# Mutating a minibinder against a Pseudomonas PAAR domain

The target is a PAAR domain-containing protein from the Pseudomonas putida group.

Target sequence: MRVSLDGLGQAVDGDVTTTGAICIATGGGYLDEGRMVLRMGDPTTPCPLCGLEGKVVEGVWHFISDGQPVAMDGALVDCGCPEGSNRVVAPLGEMPPPRLPAAGCRTH

Starting binder: QRRERLEIRENENGTPYIEILVPGKINHIILAPEDSMKREFVDKDGKIYTYFFERISEDTVEATLLN

This is the structural model for those sequences.
Amino acid sequence: MRVSLDGLGQAVDGDVTTTGAICIATGGGYLDEGRMVLRMGDPTTPCPLCGLEGKVVEGVWHFISDGQPVAMDGALVDCGCPEGSNRVVAPLGEMPPPRLPAAGCRTH
Amino acid sequence: QRRERLEIRENENGTPYIEILVPGKINHIILAPEDSMKREFVDKDGKIYTYFFERISEDTVEATLLN
Repeated sequence: MRVSLDGLGQAVDGDVTTTGAICIATGGGYLDEGRMVLRMGDPTTPCPLCGLEGKVVEGVWHFISDGQPVAMDGALVDCGCPEGSNRVVAPLGEMPPPRLPAAGCRTH
Repeated sequence: QRRERLEIRENENGTPYIEILVPGKINHIILAPEDSMKREFVDKDGKIYTYFFERISEDTVEATLLN
């Protein structure tokens, strides 16, 4: 179950956006049950609607992961779409995405 | 094991939080546990610091570095 941050679901690596992009939590933060916490400033995969990589530009300012506000359900994503149209989907009462492999599991 | 006590504070919405400074890291402000929790912190080099947090009173959490 998702952590509740002031009544909003805590976003994590692998969460989708309203346009279908995938959020990418960068390293240098904390894991919640093996899931890296998504933060303001983290990128997304290219937005399926506009083709541009997104950037999470909103967070819950009361909670900090390695110096950056933690992103939450409904956090604004800045891509090529109209302002406000792309948002992180991390609702309370849903399971977060499957756990990602531990660091270093990816080989070349 | 290294242990320290952290004060539980409330934000302007009344939500309890703790602040922790992991060695060599910028601070974290995380939700205070109601009972206990385990959290892993990853630095920029990929080193993992594993903490066990235990609420020992209405205003205090004990943080134990497990590794």

Every structure and change in binding described here is predicted, not measured.

## Around target Tyr30 and Asp66

Trial 1 is p.His28Glu/p.Arg39Phe, predicted to bind less tightly than the running best, which is the starting design. Binder His28 rests against target Tyr30, Ser65 and Asp66 and hydrogen-bonds to the Asp66 backbone, while binder Arg39 touches Tyr30 and forms a salt bridge with target Asp32. The variant has no reliable pose, but placing a carboxylate beside Asp66 and removing the bridge could both hurt.

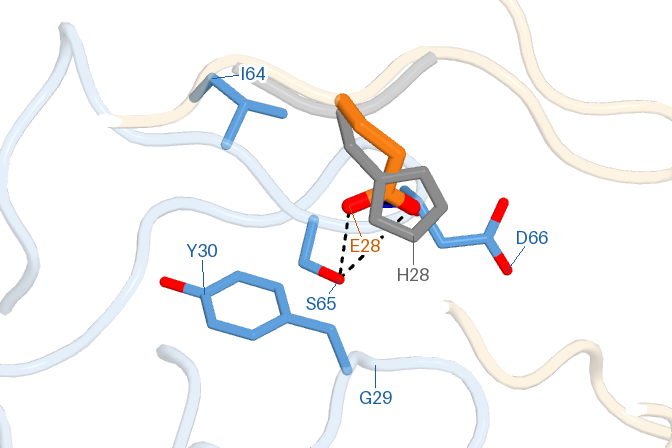
The p.His28Glu site near target Tyr30, Ser65 and Asp66, with the old side chain gray, the new one orange and target residues blue. Dashes in these pictures mark polar contacts in a single prediction; a bond that most other predictions lack is treated as absent in the text.

Trial 2 changes the binder by p.Leu31Met/p.Arg39Tyr, and predicted binding is severely impaired. Binder Leu31 sits on a hydrophobic patch made by target Val3 and Phe63, which a more flexible methionine may cover less well. Tyrosine cannot replace the arginine's charge at target Asp32. The new contacts themselves are uncertain.

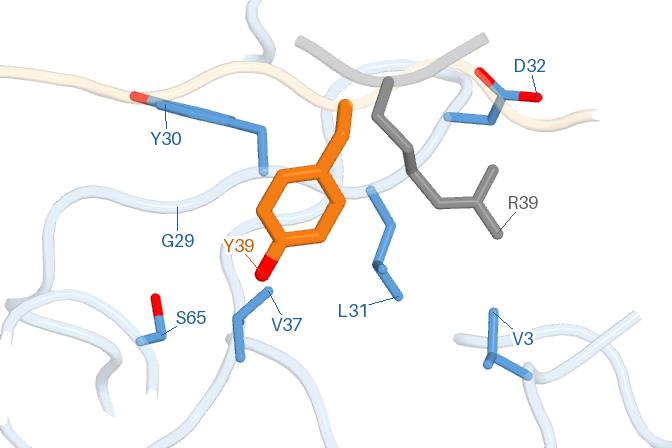
The p.Arg39Tyr site with target Tyr30, Leu31 and Asp32.

When p.Gln1Gly/p.Arg9Lys/p.Ile26Thr/p.Asn27His is modeled in trial 3, the complex is greatly destabilized and has no clear geometry. Binder Gln1 and Arg9 make no consistent target contact, so suspicion falls on the loop, where Ile26 lies against target Asp66 and Gly67 and binder Asn27 grazes them. A change in loop shape might disturb Ile26's backbone hydrogen bond to Asp66.

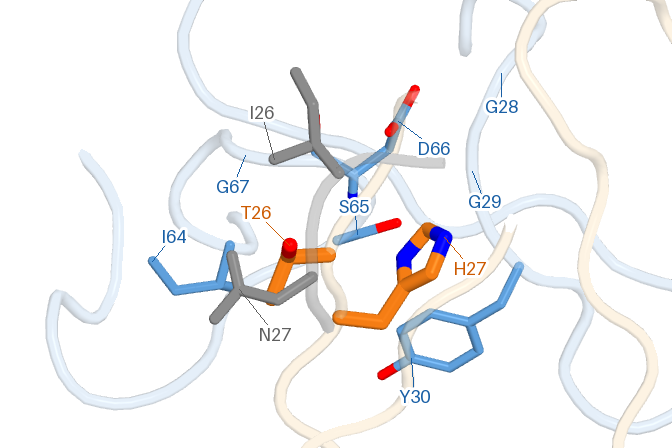
The p.Ile26Thr/p.Asn27His mutations laid onto the earlier design's pose, near target Ile64, Asp66 and Gly67.

## The backbone pairings at target Ile64, Gly29 and Leu31

In trial 4, the affinity of p.Glu12Ile/p.Asn13Ser/p.Ile29Val/p.Leu31Tyr is estimated to be far below that of the running best. Binder Glu12 contacts target Trp61 and His62, and binder Asn13 hydrogen-bonds to target Asp6. Binder Ile29 pairs its backbone with target Ile64 and joins binder Leu31 in covering target Phe63. Shrinking one of these while enlarging the other may spoil the fit, though there is no dependable pose to check.

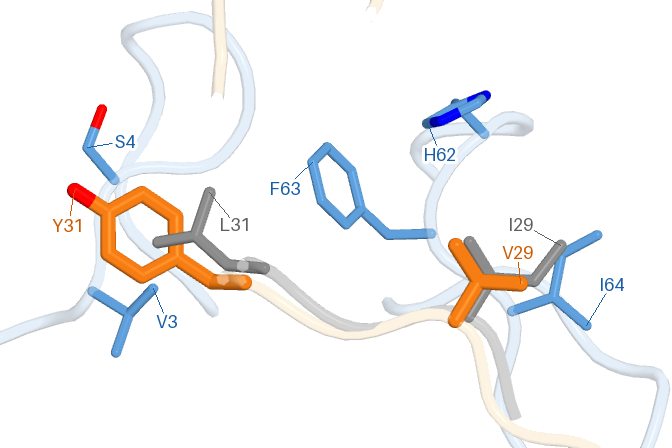
The p.Ile29Val/p.Leu31Tyr sites with target Val3, Phe63 and Ile64.

Trial 5, p.Ile29Tyr/p.Val42Arg, gives a complex predicted to be looser than the running best, with its arrangement unresolved. Binder Val42 makes a backbone hydrogen bond with target Gly29 and nestles against target Leu31 and Met36. A long, charged arginine seems a poor match for those nonpolar neighbors, and tyrosine may be too bulky beside target Phe63.

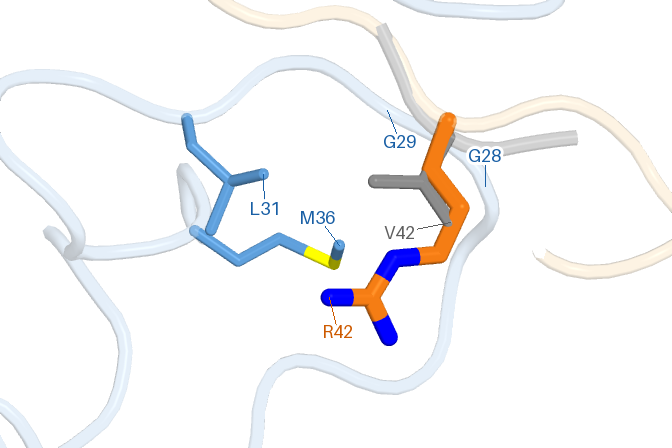
The p.Val42Arg site with target Gly29, Leu31 and Met36.

Trial 6 introduces p.Asn11Tyr/p.Val42Ile, and a large loss of predicted binding follows. Binder Asn11 hydrogen-bonds to target Asp6 and touches His62, a geometry that tyrosine is unlikely to reproduce. Isoleucine adds just one carbon at binder position 42, but with the variant poorly placed, neither mutation can be cleared.

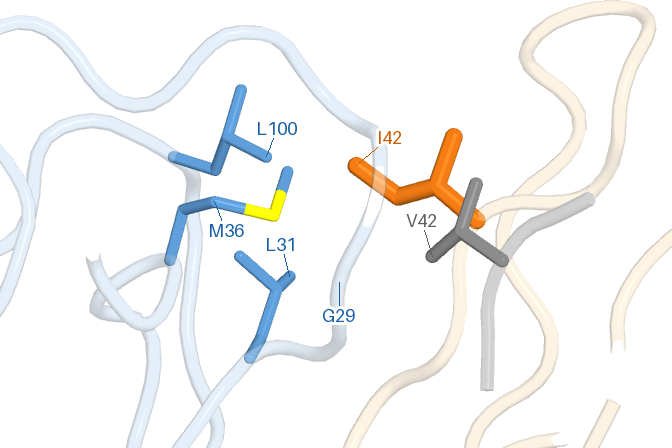
The p.Val42Ile site with target Gly29, Leu31, Met36 and Leu100.

## The acidic side chains of target Asp6, Asp32 and Asp66

Modeling p.Asn13Asp/p.Asn27Glu/p.Arg39Glu/p.Phe41Gln in trial 7 strongly destabilizes the complex. No trustworthy pose emerges, but repulsion is a reasonable inference: in the starting geometry, the new carboxylates would lie near target Asp6, Asp66 and Asp32, respectively. The binder also gives up the Phe41 ring that leans on target Tyr30.

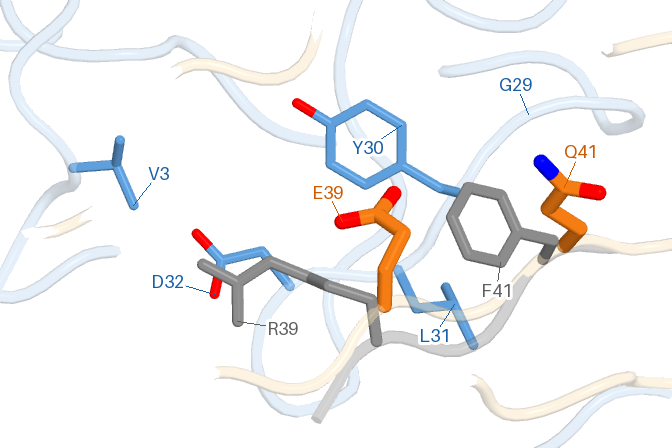
The p.Arg39Glu/p.Phe41Gln mutations laid onto the earlier design's pose, near target Tyr30, Leu31 and Asp32.

For trial 8, p.Asn13Gly/p.Lys25Tyr/p.His28Gln/p.Glu40Leu, estimated affinity is much lower than that of the running best, still the starting design. The binder loses Lys25's salt bridge to target Asp66 and the His28 ring beside target Tyr30, while glycine may loosen the loop facing target Asp6. Binder Glu40 pairs with target Leu31 through its backbone, which leucine could also do in principle. The model is too uncertain to separate these effects.

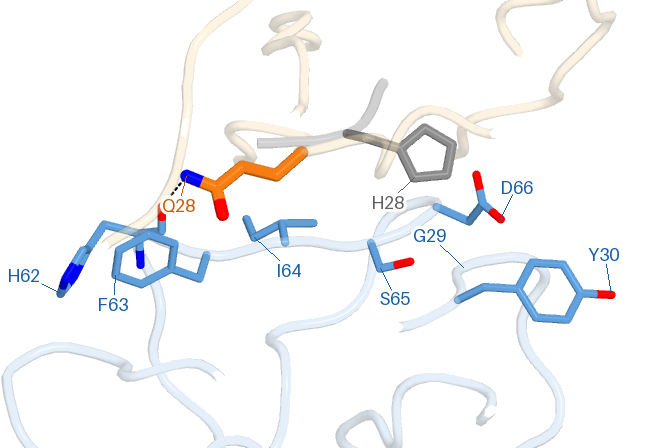
The p.His28Gln site with target Tyr30, Ser65 and Asp66.

Trial 9 is p.Asn13Arg/p.Ile26Arg, predicted to bind far more tightly than the running best. Binder Arg26 keeps the backbone hydrogen bond to target Asp66 and the contact with Asp66 and Gly67. It adds a salt bridge to Asp66 and a hydrogen bond to that residue's backbone, although it also approaches the like charge of target Arg39. Next door, binder Asn27 gains a backbone pairing with Asp66.

Binder Arg13 trades the hydrogen bond to target Asp6 for packing against His62, while binder Glu12 and His28 lose their packing on target His62 and Ser65, respectively. The richer network around Asp66 plausibly drives the gain, but neither mutation is tested alone. Both are carried forward in the new running best.

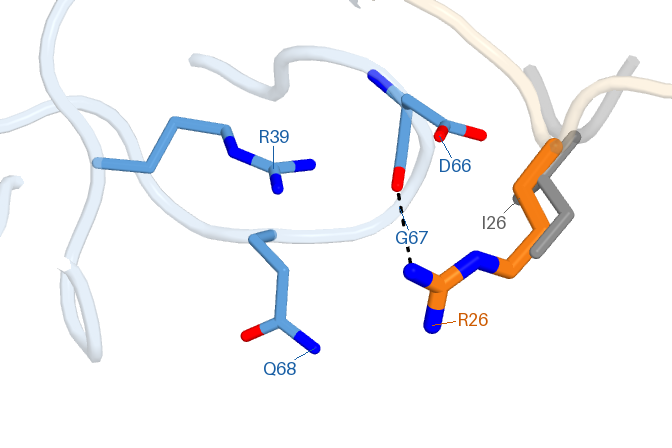
The p.Ile26Arg site with target Arg39, Asp66, Gly67 and Gln68.

Trial 10 alters this binder by p.Arg26Leu/p.Ile29Phe, and predicted binding drops sharply, leaving no convincing pose. Leucine can supply neither the salt bridge nor the side-chain hydrogen bond to target Asp66. Phenylalanine may also crowd the place where binder Ile29 pairs with target Ile64.

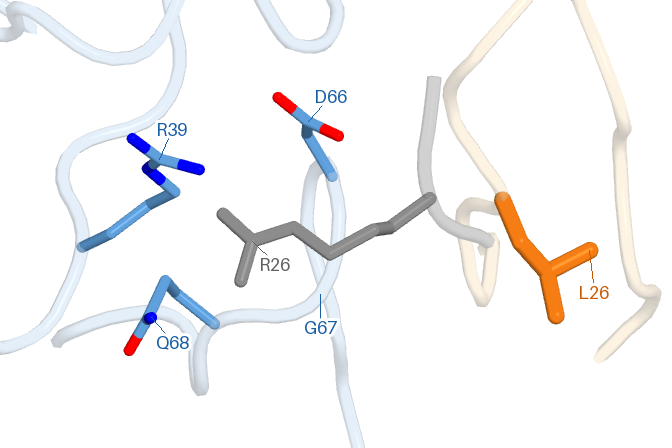
The p.Arg26Leu mutation laid onto the earlier design's pose, near target Arg39, Asp66 and Gly67.

## Side chains along the paired strands

With p.Ile29Leu/p.Glu40Thr modeled in trial 11, the complex is heavily destabilized. Both binder positions make backbone hydrogen bonds, to target Ile64 and Leu31 respectively, and pack against those same partners. Leucine keeps isoleucine's size but loses the beta branching that favors strands. That may matter, but without a settled pose the contacts do not explain so large a loss.

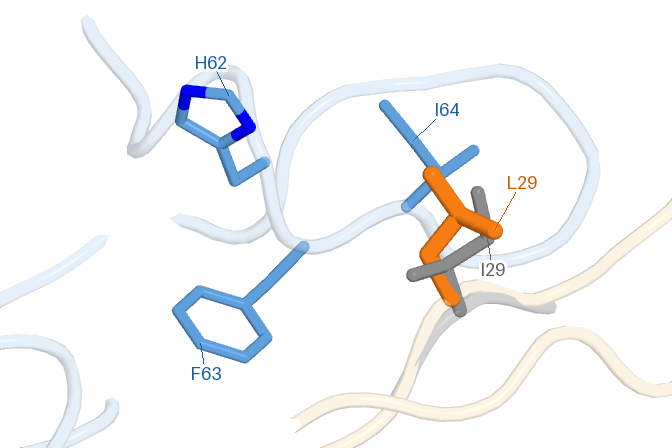
The p.Ile29Leu site with target His62, Phe63 and Ile64.

Trial 12, p.Thr15Arg/p.Leu31Ala/p.Arg39Asn/p.Val42Asn, has an estimated affinity far below that of the running best. In the current design, binder Thr15 and Leu31 both touch target Phe63, binder Arg39 bridges to target Asp32, and binder Val42 pairs with target Gly29. The variant cannot be placed reliably, but it probably sheds nonpolar packing on both paired strands along with the salt bridge.

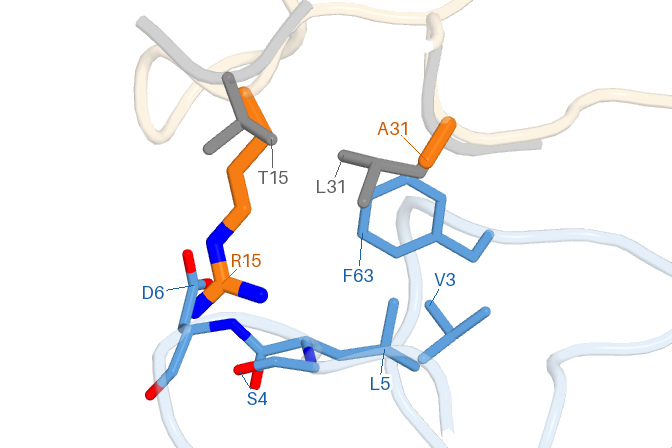
The p.Thr15Arg/p.Leu31Ala mutations laid onto the earlier design's pose, near target Leu5, Asp6 and Phe63.

In trial 13, p.Glu12Asn/p.Glu40Arg is expected to bind much less tightly than the running best. These binder glutamates lie against target Trp61 and Leu31, respectively, and neither forms a salt bridge with the target. The polar replacements may cover those hydrophobic side chains less well, but their placement is unknown and the size of the drop is unexplained.

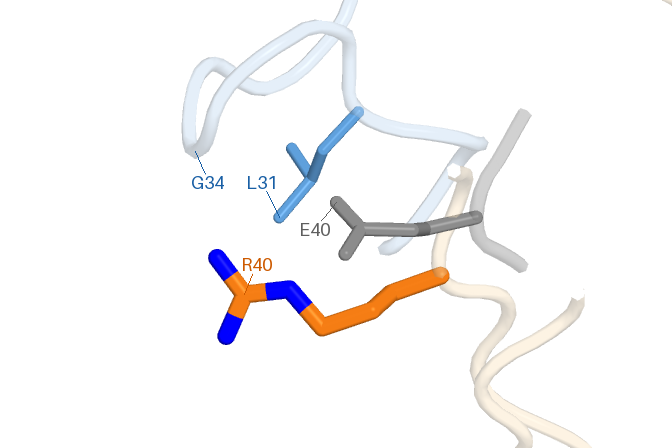
The p.Glu40Arg site with target Leu31 and Gly34.

Trial 14 applies p.Ile30Met/p.Val42Leu, and computed binding is badly impaired, with no well-defined complex. Binder Ile30 rests on target Tyr30, and binder Val42 lies by target Gly28 while pairing with Gly29. Both replacements stay hydrophobic but lose beta branching, which suggests that shape or strand preference matters here.

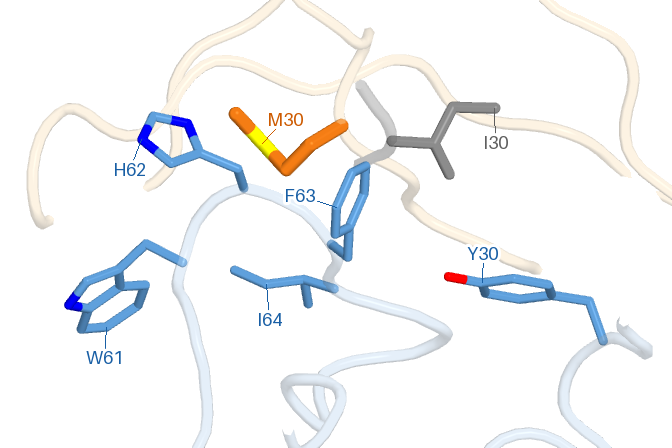
The p.Ile30Met site with target Tyr30, Phe63 and Ile64.

## Target Trp61, Leu31 and the Asp66 loop

When p.Glu12Leu/p.Lys25Leu/p.Arg26Asn/p.Glu40Val is modeled in trial 15, the complex is stabilized, and all four mutations pass into the running best. Binder Leu12 keeps the contact with target Trp61, and binder Val40 keeps both the pairing and the packing with target Leu31. Each now offers a nonpolar side chain to a nonpolar partner. Binder Leu25 still touches target Gly28 and Asp66, though without lysine's polar bonds. Binder Asn26 hydrogen-bonds to Asp66 through both backbone and side chain, and brings no positive charge near target Arg39.

Elsewhere, binder Asn11 regains its hydrogen bond to target Asp6, and binder His28 and Ile29 pick up target Ser65 and His62, respectively. The salt bridges to target Asp66 disappear, as does the one from binder Arg39 to target Asp32. A lower cost of burying charge may outweigh those losses, but no single mutation can take the credit.

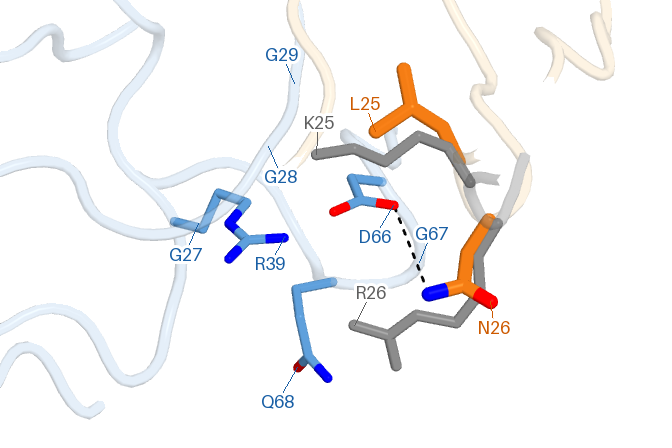
The p.Lys25Leu/p.Arg26Asn sites with target Gly28, Arg39, Asp66 and Gly67.

## From target Asp6 and Phe63 across to Leu31

Trial 16 is p.Asn11Asp/p.Leu31Ile/p.Arg39Pro/p.Phe41Ile, with affinity estimated to be far lower than that of the running best. Binder Asp11 would face the like charge of target Asp6. Binder Arg39 now only brushes the target, but proline could distort its strand. The isoleucines would reshape binder Leu31's contact with target Leu5 and Phe63, and binder Phe41's with target Tyr30. With the pose in doubt, any of these could contribute.

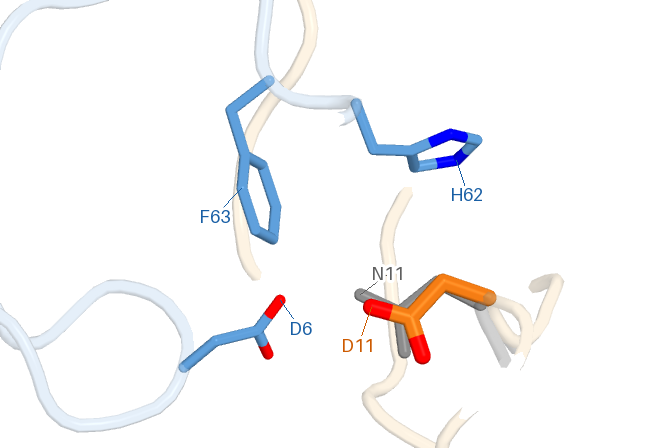
The p.Asn11Asp mutation laid onto the earlier design's pose, near target Asp6, His62 and Phe63.

Trial 17, p.Ile29Val/p.Leu31Ser, is predicted to bind less tightly than the running best. Here the new contacts can be read. Binder Val29 keeps its pairing and packing with target Ile64 but no longer reaches His62 or Phe63. Binder Ser31 loses target Leu5 and only skims Phe63, and binder Asn11's bond to target Asp6 goes too. Since the backbone pairing survives, thinner hydrophobic coverage is a likely cause.

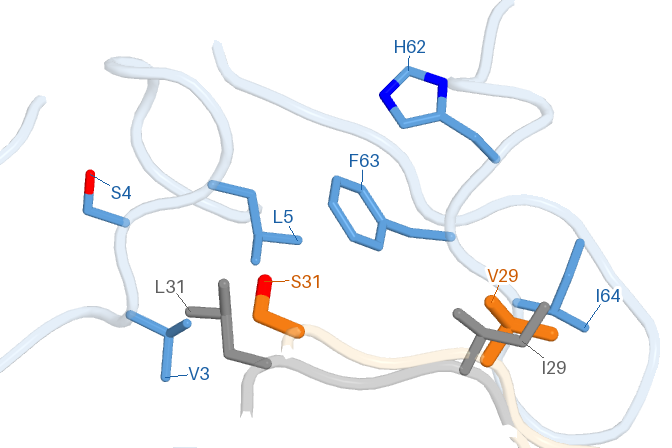
The p.Ile29Val/p.Leu31Ser sites with target Leu5, His62, Phe63 and Ile64.

Trial 18 changes the binder by p.Asn26Thr/p.Val40Glu, and predicted binding falls steeply, with no credible pose. Threonine may be unable to copy asparagine's side-chain hydrogen bond to target Asp66, and glutamate returns a charge beside target Leu31. Earlier designs do dock with Glu40, while both Thr26 variants fare badly. That casts some suspicion on threonine without isolating it.

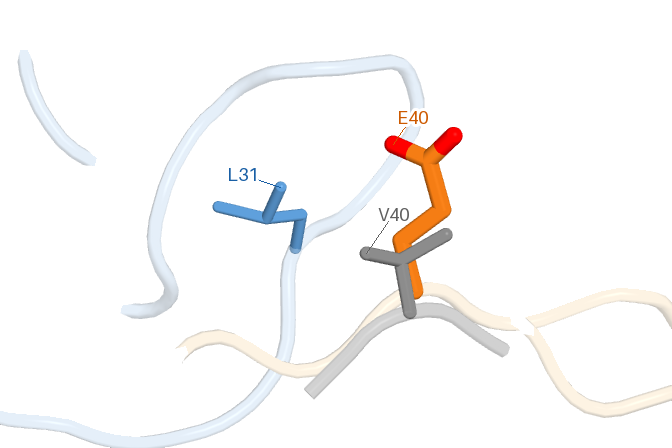
The p.Val40Glu site with target Leu31.

## The whole interface

The best design overall comes from trial 15. It carries p.Glu12Leu/p.Asn13Arg/p.Lys25Leu/p.Ile26Asn/p.Glu40Val relative to the start, is predicted to bind far better, and has a confidently modeled interface.

Final binder: QRRERLEIRENLRGTPYIEILVPGLNNHIILAPEDSMKRVFVDKDGKIYTYFFERISEDTVEATLLN

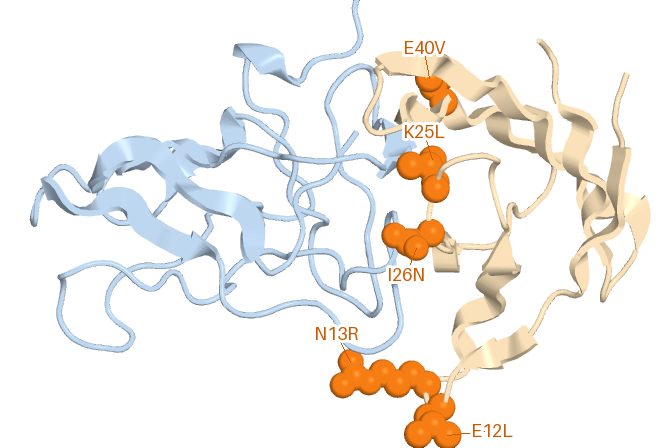
The whole final complex, with the target pale blue, the binder pale orange and the side chains that differ from the start as orange spheres.

The predictions favor a binder that pairs its backbone with two stretches of the target: Ile29 with target Ile64, and Val40 and Val42 with target Leu31 and Gly29. Nonpolar, beta-branched side chains suit these positions, and exact size seems to count. Around them, binder Ile29 and Leu31 cover target Phe63, binder His28, Ile30 and Phe41 gather on target Tyr30, and leucines at binder positions 12 and 25 meet target Trp61 and Gly28.

At the target's aspartates, the predictions favor well-placed hydrogen bonds, and the best design has no salt bridge to the target. Binder position 26 does best with a side-chain donor for target Asp66, asparagine or arginine, supported by the backbone of binder Asn27. Binder Asn11 and Thr15 hydrogen-bond to target Asp6, with Arg13 packed alongside.

The predictions disfavor new acids near the target's aspartates, aromatic residues at binder position 29, small or polar ones at 31, and threonine at 26. Even conservative swaps at binder positions 29, 30, 31 and 42 appear only in losing variants, as does every replacement of binder Arg39. Because each trial combines mutations, these preferences for individual positions remain inferences.